An asparagine in a loop of the target lies where the antibody's two chains meet, touched by the heavy chain and hydrogen-bonded by the light. The target is the MarR-type helix-turn-helix domain of YhjP, an uncharacterized protein from Bacillus subtilis, and the binder is an Fv. Every structure and binding outcome here is computed, and none is measured.

Target sequence: MKLIEHYVALVKTGCAEYGQMNEMTLTEIADCLFCTERNAKLILHKLENSNWIIRESGAGRGRKSKIAFLRRPEELLLQTAKEYTMSGKLKKAKELLQQYQSAFPGLQNEYNMWLSEVFG

Starting Fv: VH: EVQLVQSGAEVKKPGESLKISCKGSGYTFTNAIIAWVRQMPGKGLEWMGMIYPLVSFTRYSPSFQGQVTISADKSITTAYLQWSSLKASDTAMYYCARIDFKGPGAFDYWGQGTLVTVSS VL: DIVMTQTPLSSPVTLGQPASISCRSSQSLLGSDGYNRLSWLQQRPGQPPRLLIYKATNRFSGVPDRFSGSGAGTDFTLKISRVEAEDVGVYYCMQDMDGLATFGGGTKVEIK

The two are predicted to dock like this:
Amino acid sequence: MKLIEHYVALVKTGCAEYGQMNEMTLTEIADCLFCTERNAKLILHKLENSNWIIRESGAGRGRKSKIAFLRRPEELLLQTAKEYTMSGKLKKAKELLQQYQSAFPGLQNEYNMWLSEVFG
Amino acid sequence: EVQLVQSGAEVKKPGESLKISCKGSGYTFTNAIIAWVRQMPGKGLEWMGMIYPLVSFTRYSPSFQGQVTISADKSITTAYLQWSSLKASDTAMYYCARIDFKGPGAFDYWGQGTLVTVSS
Amino acid sequence: DIVMTQTPLSSPVTLGQPASISCRSSQSLLGSDGYNRLSWLQQRPGQPPRLLIYKATNRFSGVPDRFSGSGAGTDFTLKISRVEAEDVGVYYCMQDMDGLATFGGGTKVEIK
Repeated sequence: MKLIEHYVALVKTGCAEYGQMNEMTLTEIADCLFCTERNAKLILHKLENSNWIIRESGAGRGRKSKIAFLRRPEELLLQTAKEYTMSGKLKKAKELLQQYQSAFPGLQNEYNMWLSEVFG
Repeated sequence: EVQLVQSGAEVKKPGESLKISCKGSGYTFTNAIIAWVRQMPGKGLEWMGMIYPLVSFTRYSPSFQGQVTISADKSITTAYLQWSSLKASDTAMYYCARIDFKGPGAFDYWGQGTLVTVSS
Repeated sequence: DIVMTQTPLSSPVTLGQPASISCRSSQSLLGSDGYNRLSWLQQRPGQPPRLLIYKATNRFSGVPDRFSGSGAGTDFTLKISRVEAEDVGVYYCMQDMDGLATFGGGTKVEIK
């Protein structure tokens, strides 16, 4: 599962929301991501060093972290699709947009408008 | 156009309180982080901390934790830096700067600075 | 904290000649998204800082093409191909990994 898919799982379809302060244990994050606590920890580190989240970790096991999500999921999805396109990965861009079309109905139209501005 | 306009210069005595401001305009205030940066006379830049106004998430540099309070008022698109009890060593230039993760993801716009002079 | 080390501390240069400023970080600045979290700022005398370069190599809007950034990981360079009088000031590298920021110590560029 790609990093963007983890982000959207946390924010759109999982246990947290964009636009609010989220307090979660590592166990709750792992459950939301359907992974081990070790893998959840690695994913959170990757999200942080990509500047997609900021967080204040709780001390010790079982303590809650405070997590703020820095990107709207639809904006980050659009950015990811644009990056795939500019690196010649058109199939990946199309697959990503199709995967999230239900959850974000305007995403394809924004992508098409961007294509037109850049290549048109 | 994006602008960060800071409150005017301050002359204070040790022990006094102070709250300085940074008003943002030309962008959606809650979409970006505001950071505060100190520059002591003749010295370099020091990151003090930040606020994400969307959720009022604050983070402080370890050197400034407990020394200042960072806050924001979304209704007037203004961030604040405040001291409960000033010291002579707080004499410095203070800048606010914006981080917009939709764009460069760096400190792309800076306020003009607020000079704070604390002398007995 | 990630320590940022800049060299040189001072760079006197003849007008029209190149300048080169080095920045080294104590840890890799490469994020999981493939971008290096390294920016270059310019502070002219009596002015606030302004952004020159972000993500190690990208010029910010309105920055002349005589400014270029290069490097990855822990070693980064800012180059000015032909120094002009308006380029006098202090230059800072900055990192913003993991929601914290730190600055290099600064490099003063001045005209001989």

Numbering is sequential along each chain, not by an antibody scheme. That asparagine is target Asn51. In the starting model, heavy CDR-H2 covers target Tyr18 to Met21 and the neighbouring strands, CDR-H3 lies by target Leu70 and Arg71, and the light chain meets the helix ending in target Asn49 and Ser50. Each round modifies the incumbent, the best design so far.

## Round 1: heavy 55 and light 96

Heavy p.Val55Ser comes with light p.Asp96Ser. The CDR-H2 valine rests against target Gly19, Gln20 and Met21, while the CDR-L3 aspartate hydrogen-bonds through its backbone to target Asn51. In this variant, the predicted interaction is greatly weakened, and the starting design remains the incumbent. The Fv can no longer be placed reliably. Losing the valine's nonpolar surface may contribute, but the substitutions cannot be separated.

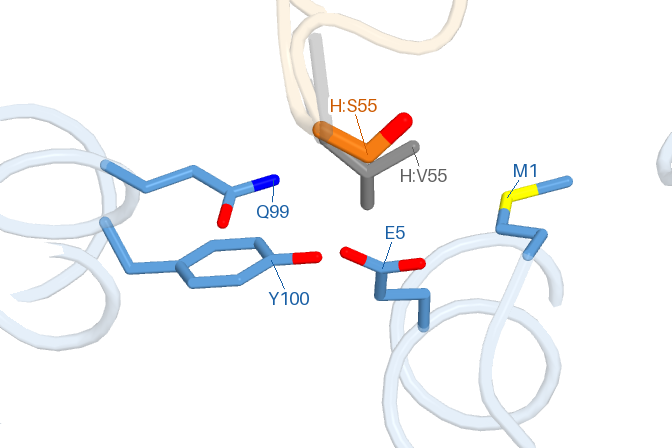
Heavy p.Val55Ser, with the old binder laid onto the new pose, showing the old side chain in gray, the new in orange, and target Met1, Glu5, Gln99 and Tyr100 in blue. Each close-up shows one of several predicted models, with close polar atoms joined by dashes; some don't hold up in repeat predictions, and the text doesn't count them.

## Round 2: light 96

Light p.Asp96Leu alone replaces the aspartate whose backbone meets target Asn51. In our computational screen, it is predicted to weaken binding and is set aside. The backbone bond survives, and contacts even appear elsewhere, including a salt bridge from heavy Arg59 to target Glu48. The contacts do not explain the decline.

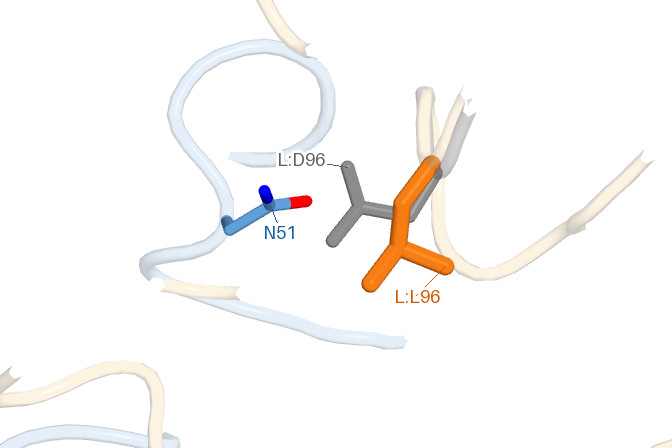
Light p.Asp96Leu beside target Asn51.

## Round 3: light 32

Light p.Ser32Leu changes a CDR-L1 serine that touches target Lys46 and bonds to target Asn49 through both backbone and hydroxyl. This variant's modelled binding is weaker than the incumbent's, so serine stays. Leucine keeps the Lys46 contact and the backbone bond but has no hydroxyl to offer Asn49. That is a likely cost, although several heavy-chain contacts also rearrange.

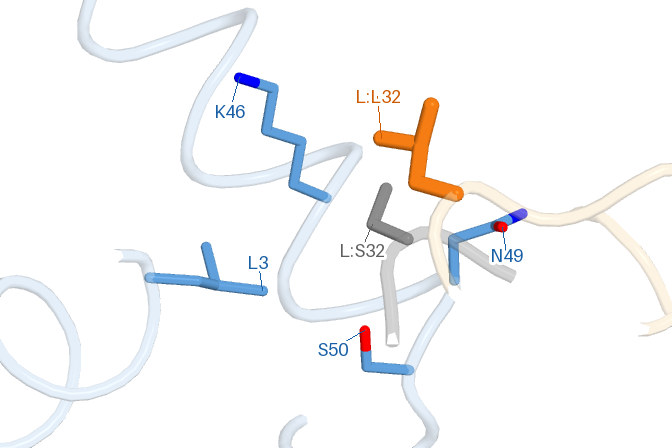
Light p.Ser32Leu with target Leu3, Lys46, Asn49 and Ser50.

## Round 4: heavy 52 and 54

Heavy p.Tyr52Gln and p.Leu54Val both fall in CDR-H2. The tyrosine lies against target Ala68 and Leu70 and hydrogen-bonds to Tyr18 and the Phe69 backbone, while the leucine covers target Tyr18 and Gly19. With this pair, the computed interaction is much weaker, and neither is kept. No dependable pose emerges. Both substitutions remove hydrophobic surface, which may undermine the loop's seating, but their shares are unknown.

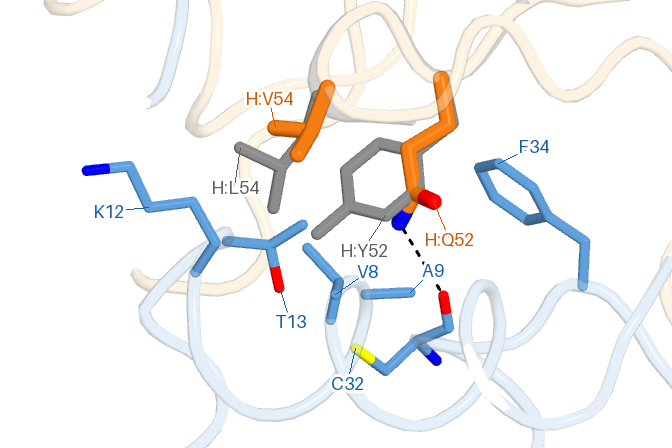
Heavy p.Tyr52Gln and p.Leu54Val, with the old binder overlaid on the new pose, near target Val8, Lys12, Cys32 and Phe34.

## Round 5: light 37

Light p.Arg37Tyr replaces a CDR-L1 arginine that leans on target Ser50 and hydrogen-bonds to its backbone. The screen predicts far weaker binding, and the incumbent stands. The complex has no well-defined arrangement. A flexible, positive side chain suits the exposed carbonyls at a helix end, and a rigid aromatic ring probably cannot fill that role.

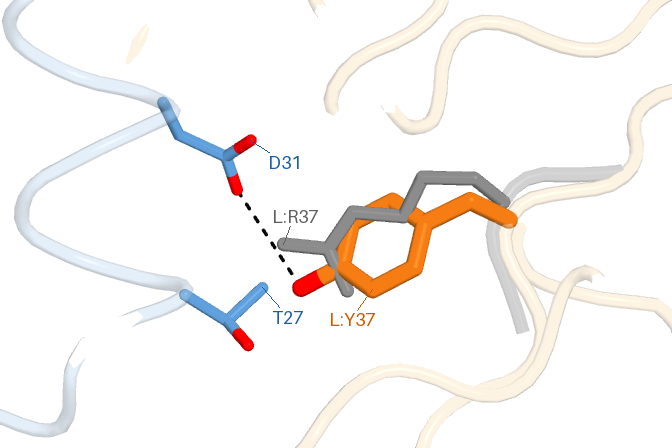
Light p.Arg37Tyr, with the old binder superposed on the new pose, near target Thr27 and Asp31.

## Round 6: heavy 33

Heavy p.Ile33Trp enlarges a CDR-H1 residue that only grazes target Leu70. Here, predicted binding falls far below that of the incumbent, which is retained. The model cannot settle the Fv on the target with any certainty. Plausibly there is no room for an indole, since a faint contact need not mean empty space.

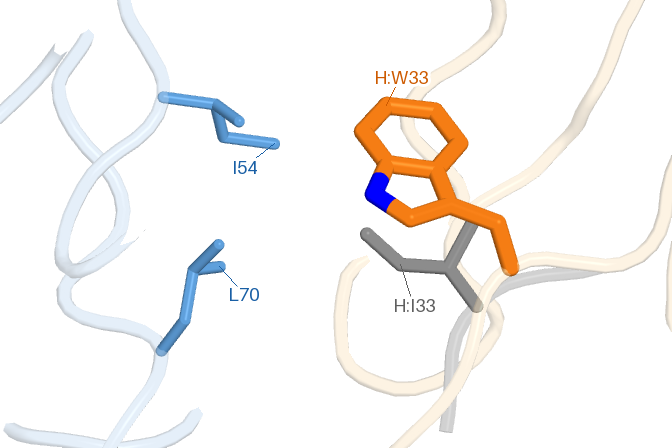
Heavy p.Ile33Trp with target Ile54 and Leu70.

## Round 7: heavy 31

Heavy p.Asn31Glu alters a CDR-H1 asparagine in marginal contact with target Tyr18 and Arg72. In the glutamate variant, the modelled interaction is strengthened, and it becomes the incumbent. Heavy Glu31 forms a salt bridge with Arg72, so added reach and a complementary charge probably account for the gain. Across the interface, light Ser32 adds a backbone bond to target Ser50, and light Asp98 settles against target Asn49.

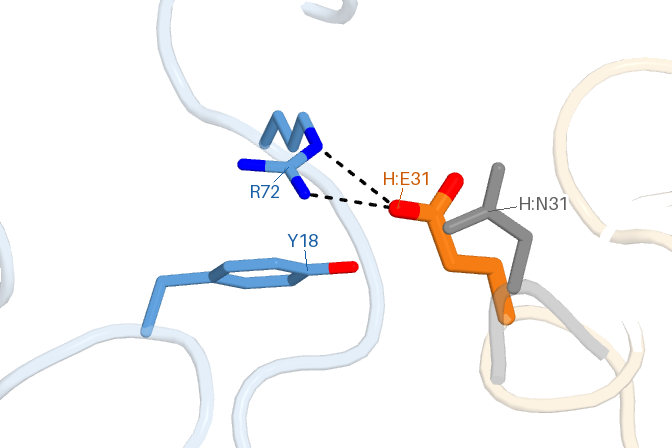
Heavy p.Asn31Glu with target Tyr18 and Arg72.

## Round 8: light 98

Light p.Asp98Asn changes a CDR-L3 aspartate that sits near target Glu48, touches target Asn49 and bonds to its backbone. Our screen predicts stronger binding, and the substitution is carried forward. Asparagine preserves the Asn49 interactions with nearly the same shape but no charge. The simplest reading is relief of repulsion from Glu48.

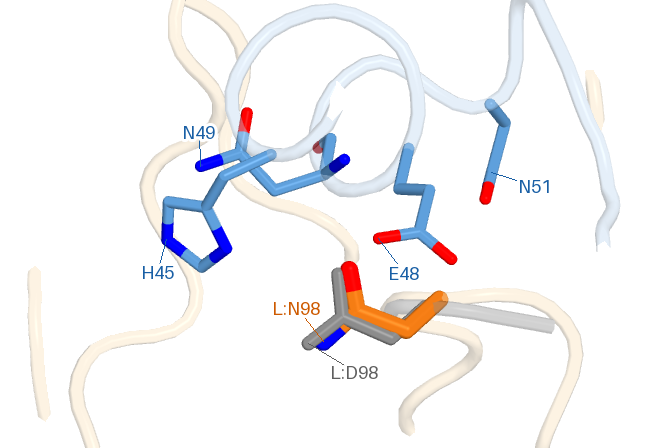
Light p.Asp98Asn with target His45, Glu48, Asn49 and Asn51.

## Round 9: heavy 102 and light 99

Heavy p.Lys102Glu is paired with light p.Gly99Asn. The CDR-H3 lysine contacts target Glu75, and the CDR-L3 glycine just brushes target Asn51 and Ile54. The pair's computed binding is slightly stronger than the incumbent's, and both are adopted.

Heavy Glu102 makes a salt bridge with target Arg71 and bonds to the Arg72 backbone, but its charge now lies near Glu75, which may limit the benefit. Light Asn99 nestles against Asn51 and Ile54, bonding through its backbone to Asn51 and through its side chain to the target's Ile53 backbone. Either substitution could supply the small gain.

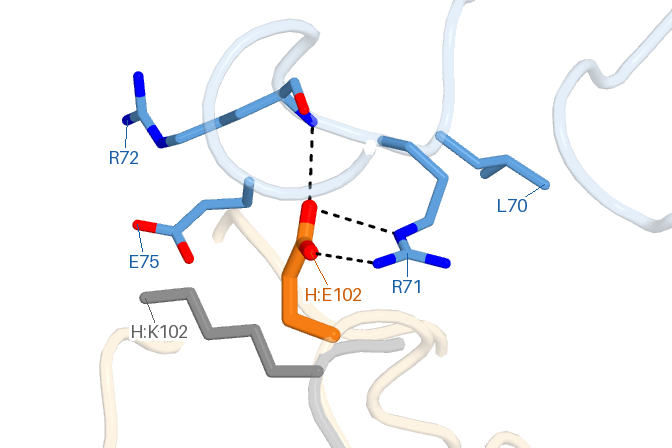
Heavy p.Lys102Glu with target Leu70, Arg71, Arg72 and Glu75.

## Round 10: heavy 57

Heavy p.Phe57His exchanges the CDR-H2 ring that lies across target Met21, Ile54 and Glu56. In the histidine variant, the predicted interaction is sharply weakened, so phenylalanine remains. Histidine touches the same residues and adds a hydrogen bond to Glu56, which also gains a salt bridge from heavy Arg59. Heavy Val55, however, loses target Met21 and Ala68. The new polar bonds apparently cannot compensate for poorer hydrophobic cover.

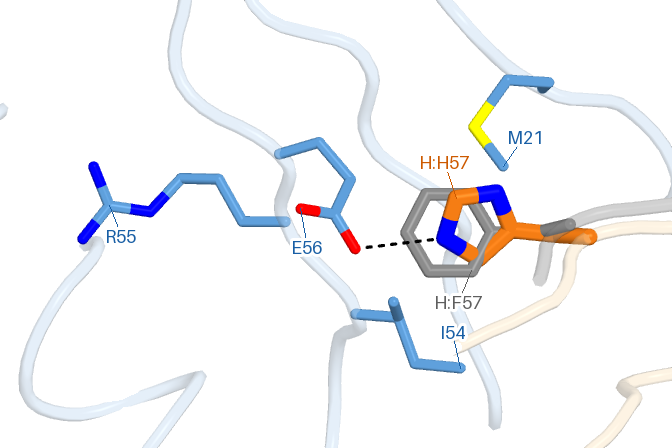
Heavy p.Phe57His with target Met21, Ile54, Arg55 and Glu56.

## Round 11: heavy 101

Heavy p.Phe101Pro replaces a CDR-H3 residue that touches target Asn51 and Leu70 and bonds through its backbone to target Arg71. The screen predicts strengthened binding, making this the incumbent. Proline retains the Leu70 and Arg71 interactions but gives up Asn51, and heavy Tyr52 loses its bond to the target's Phe69 backbone. Contacts alone do not account for the gain; proline may restrain the loop in a suitable conformation.

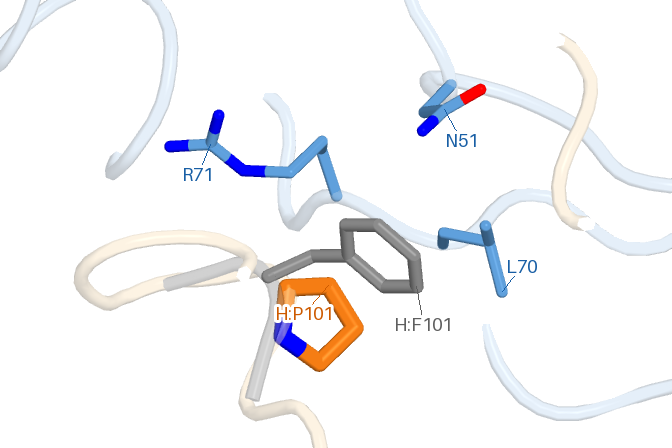
Heavy p.Phe101Pro with target Asn51, Leu70 and Arg71.

## Round 12: heavy 55

Heavy p.Val55Ile extends a valine that now rests on target Gln20, Met21 and Ala68. This variant's expected binding is on par with the incumbent's, and valine is kept. Isoleucine meets the same residues, suggesting that it preserves the beta-branched fit while its extra carbon adds little.

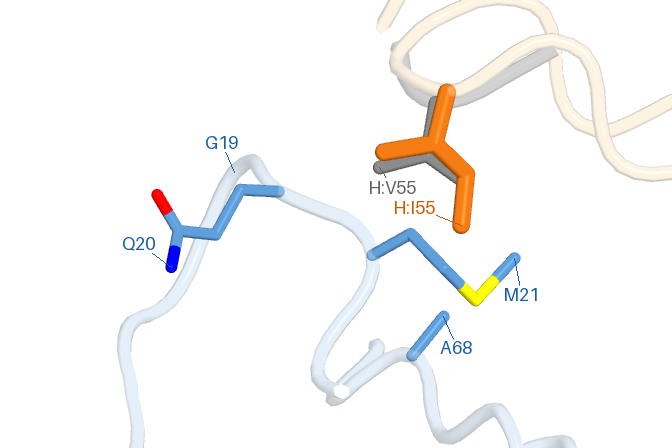
Heavy p.Val55Ile with target Gly19, Gln20, Met21 and Ala68.

## Round 13: light 32 and 99

Light p.Ser32Leu returns alongside light p.Asn99Ala. The serine touches target Lys46 and bonds to Asn49 and Ser50, while the asparagine engages target Asn51, Ile53 and Ile54. In the double variant, the modelled interaction is weakened, leaving the incumbent in place. Leucine retains only the Lys46 contact, and alanine only its backbone bond to Asn51. Lost hydrogen bonds are a plausible cause, but since leucine alone is unfavourable in round 3, alanine's part is uncertain.

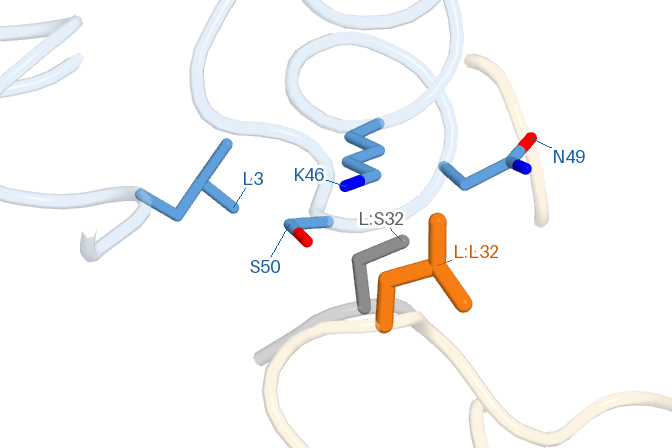
Light p.Ser32Leu among target Leu3, Lys46, Asn49 and Ser50.

## Round 14: heavy 55

Heavy p.Val55Met puts a longer, unbranched side chain where valine meets target Gln20, Met21 and Ala68. In the screen, it is predicted to weaken binding and is not retained. Methionine keeps those neighbours and adds target Gly19, but heavy Tyr52 trades its packing against target Ile54 and Ala68 for a bond to Tyr18. The longer chain may disturb the tyrosine, and may also cost more to immobilize.

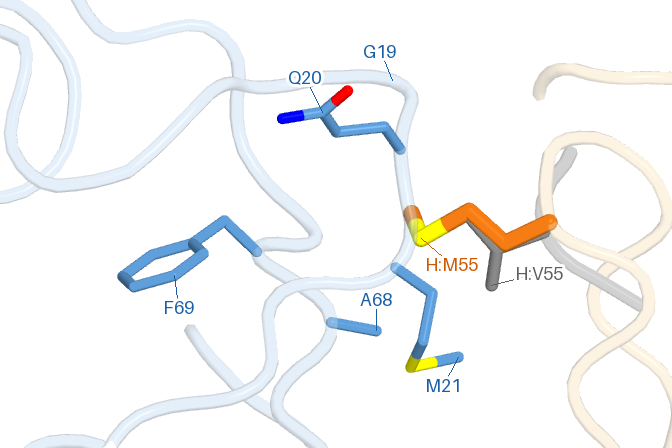
Heavy p.Val55Met with target Gly19, Gln20, Met21, Ala68 and Phe69.

## Round 15: light 31 and 100

Light p.Gly31Ala accompanies light p.Leu100Arg. The CDR-L1 glycine skims target Asn49 and Ser50, and the CDR-L3 leucine has no consistent target partner. Predicted binding for this pair is about level with that of the incumbent, which stays. Light Ala31 contacts Ser50, while light Arg100 makes no lasting contact. Light Arg37 shifts from Ser50 to target Asn51, so gains and losses may cancel.

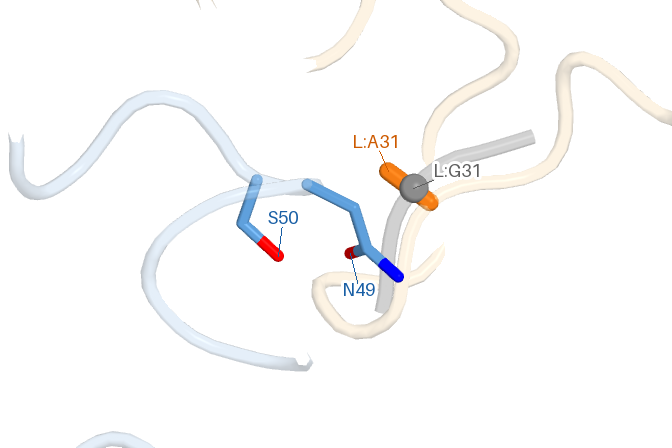
Light p.Gly31Ala with target Asn49 and Ser50.

## The resulting design

The best design overall is the round 11 variant, carrying heavy p.Asn31Glu, p.Phe101Pro and p.Lys102Glu with light p.Asp98Asn and p.Gly99Asn. Its predicted binding is far better than the starting design's, and its interface is modelled with confidence.

Final Fv: VH: EVQLVQSGAEVKKPGESLKISCKGSGYTFTEAIIAWVRQMPGKGLEWMGMIYPLVSFTRYSPSFQGQVTISADKSITTAYLQWSSLKASDTAMYYCARIDPEGPGAFDYWGQGTLVTVSS VL: DIVMTQTPLSSPVTLGQPASISCRSSQSLLGSDGYNRLSWLQQRPGQPPRLLIYKATNRFSGVPDRFSGSGAGTDFTLKISRVEAEDVGVYYCMQDMNNLATFGGGTKVEIK

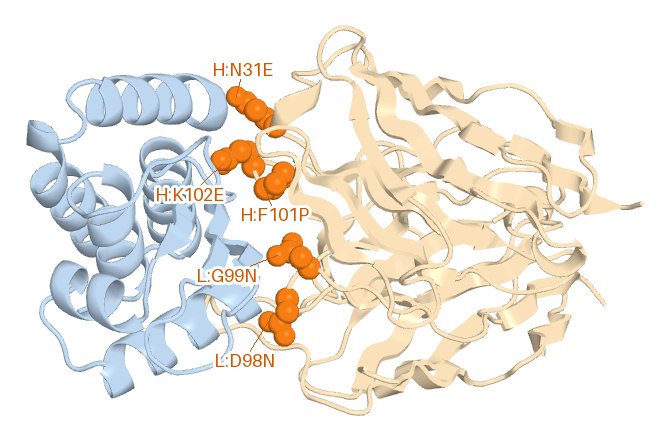
The final complex, with the target pale blue, the binder pale orange, and side chains that differ from the start as orange spheres.

## What this target wants

The predictions favour hydrophobic cover over target Tyr18, Met21, Ile54, Ala68 and Leu70. Heavy Tyr52, Leu54 and Phe57 provide it, together with valine or isoleucine at heavy 55. Beside this patch, they favour proline at heavy 101 and acidic residues facing target Arg72 and Arg71, with clearer evidence for heavy Glu31 than for Glu102.

On the light chain, the models prefer hydrogen bonding along target Asn49 to Ile53: a small hydroxyl at 32, arginine at 37, a neutral amide at 98 and, less certainly, another at 99. Aspartate remains preferred at light 96, for reasons the contacts do not reveal.

The predictions argue against negative charge beside target Glu48, leucine at light 32 or 96, tyrosine at light 37, tryptophan at heavy 33, methionine at heavy 55 and histidine at heavy 57, even where such a substitution adds contacts.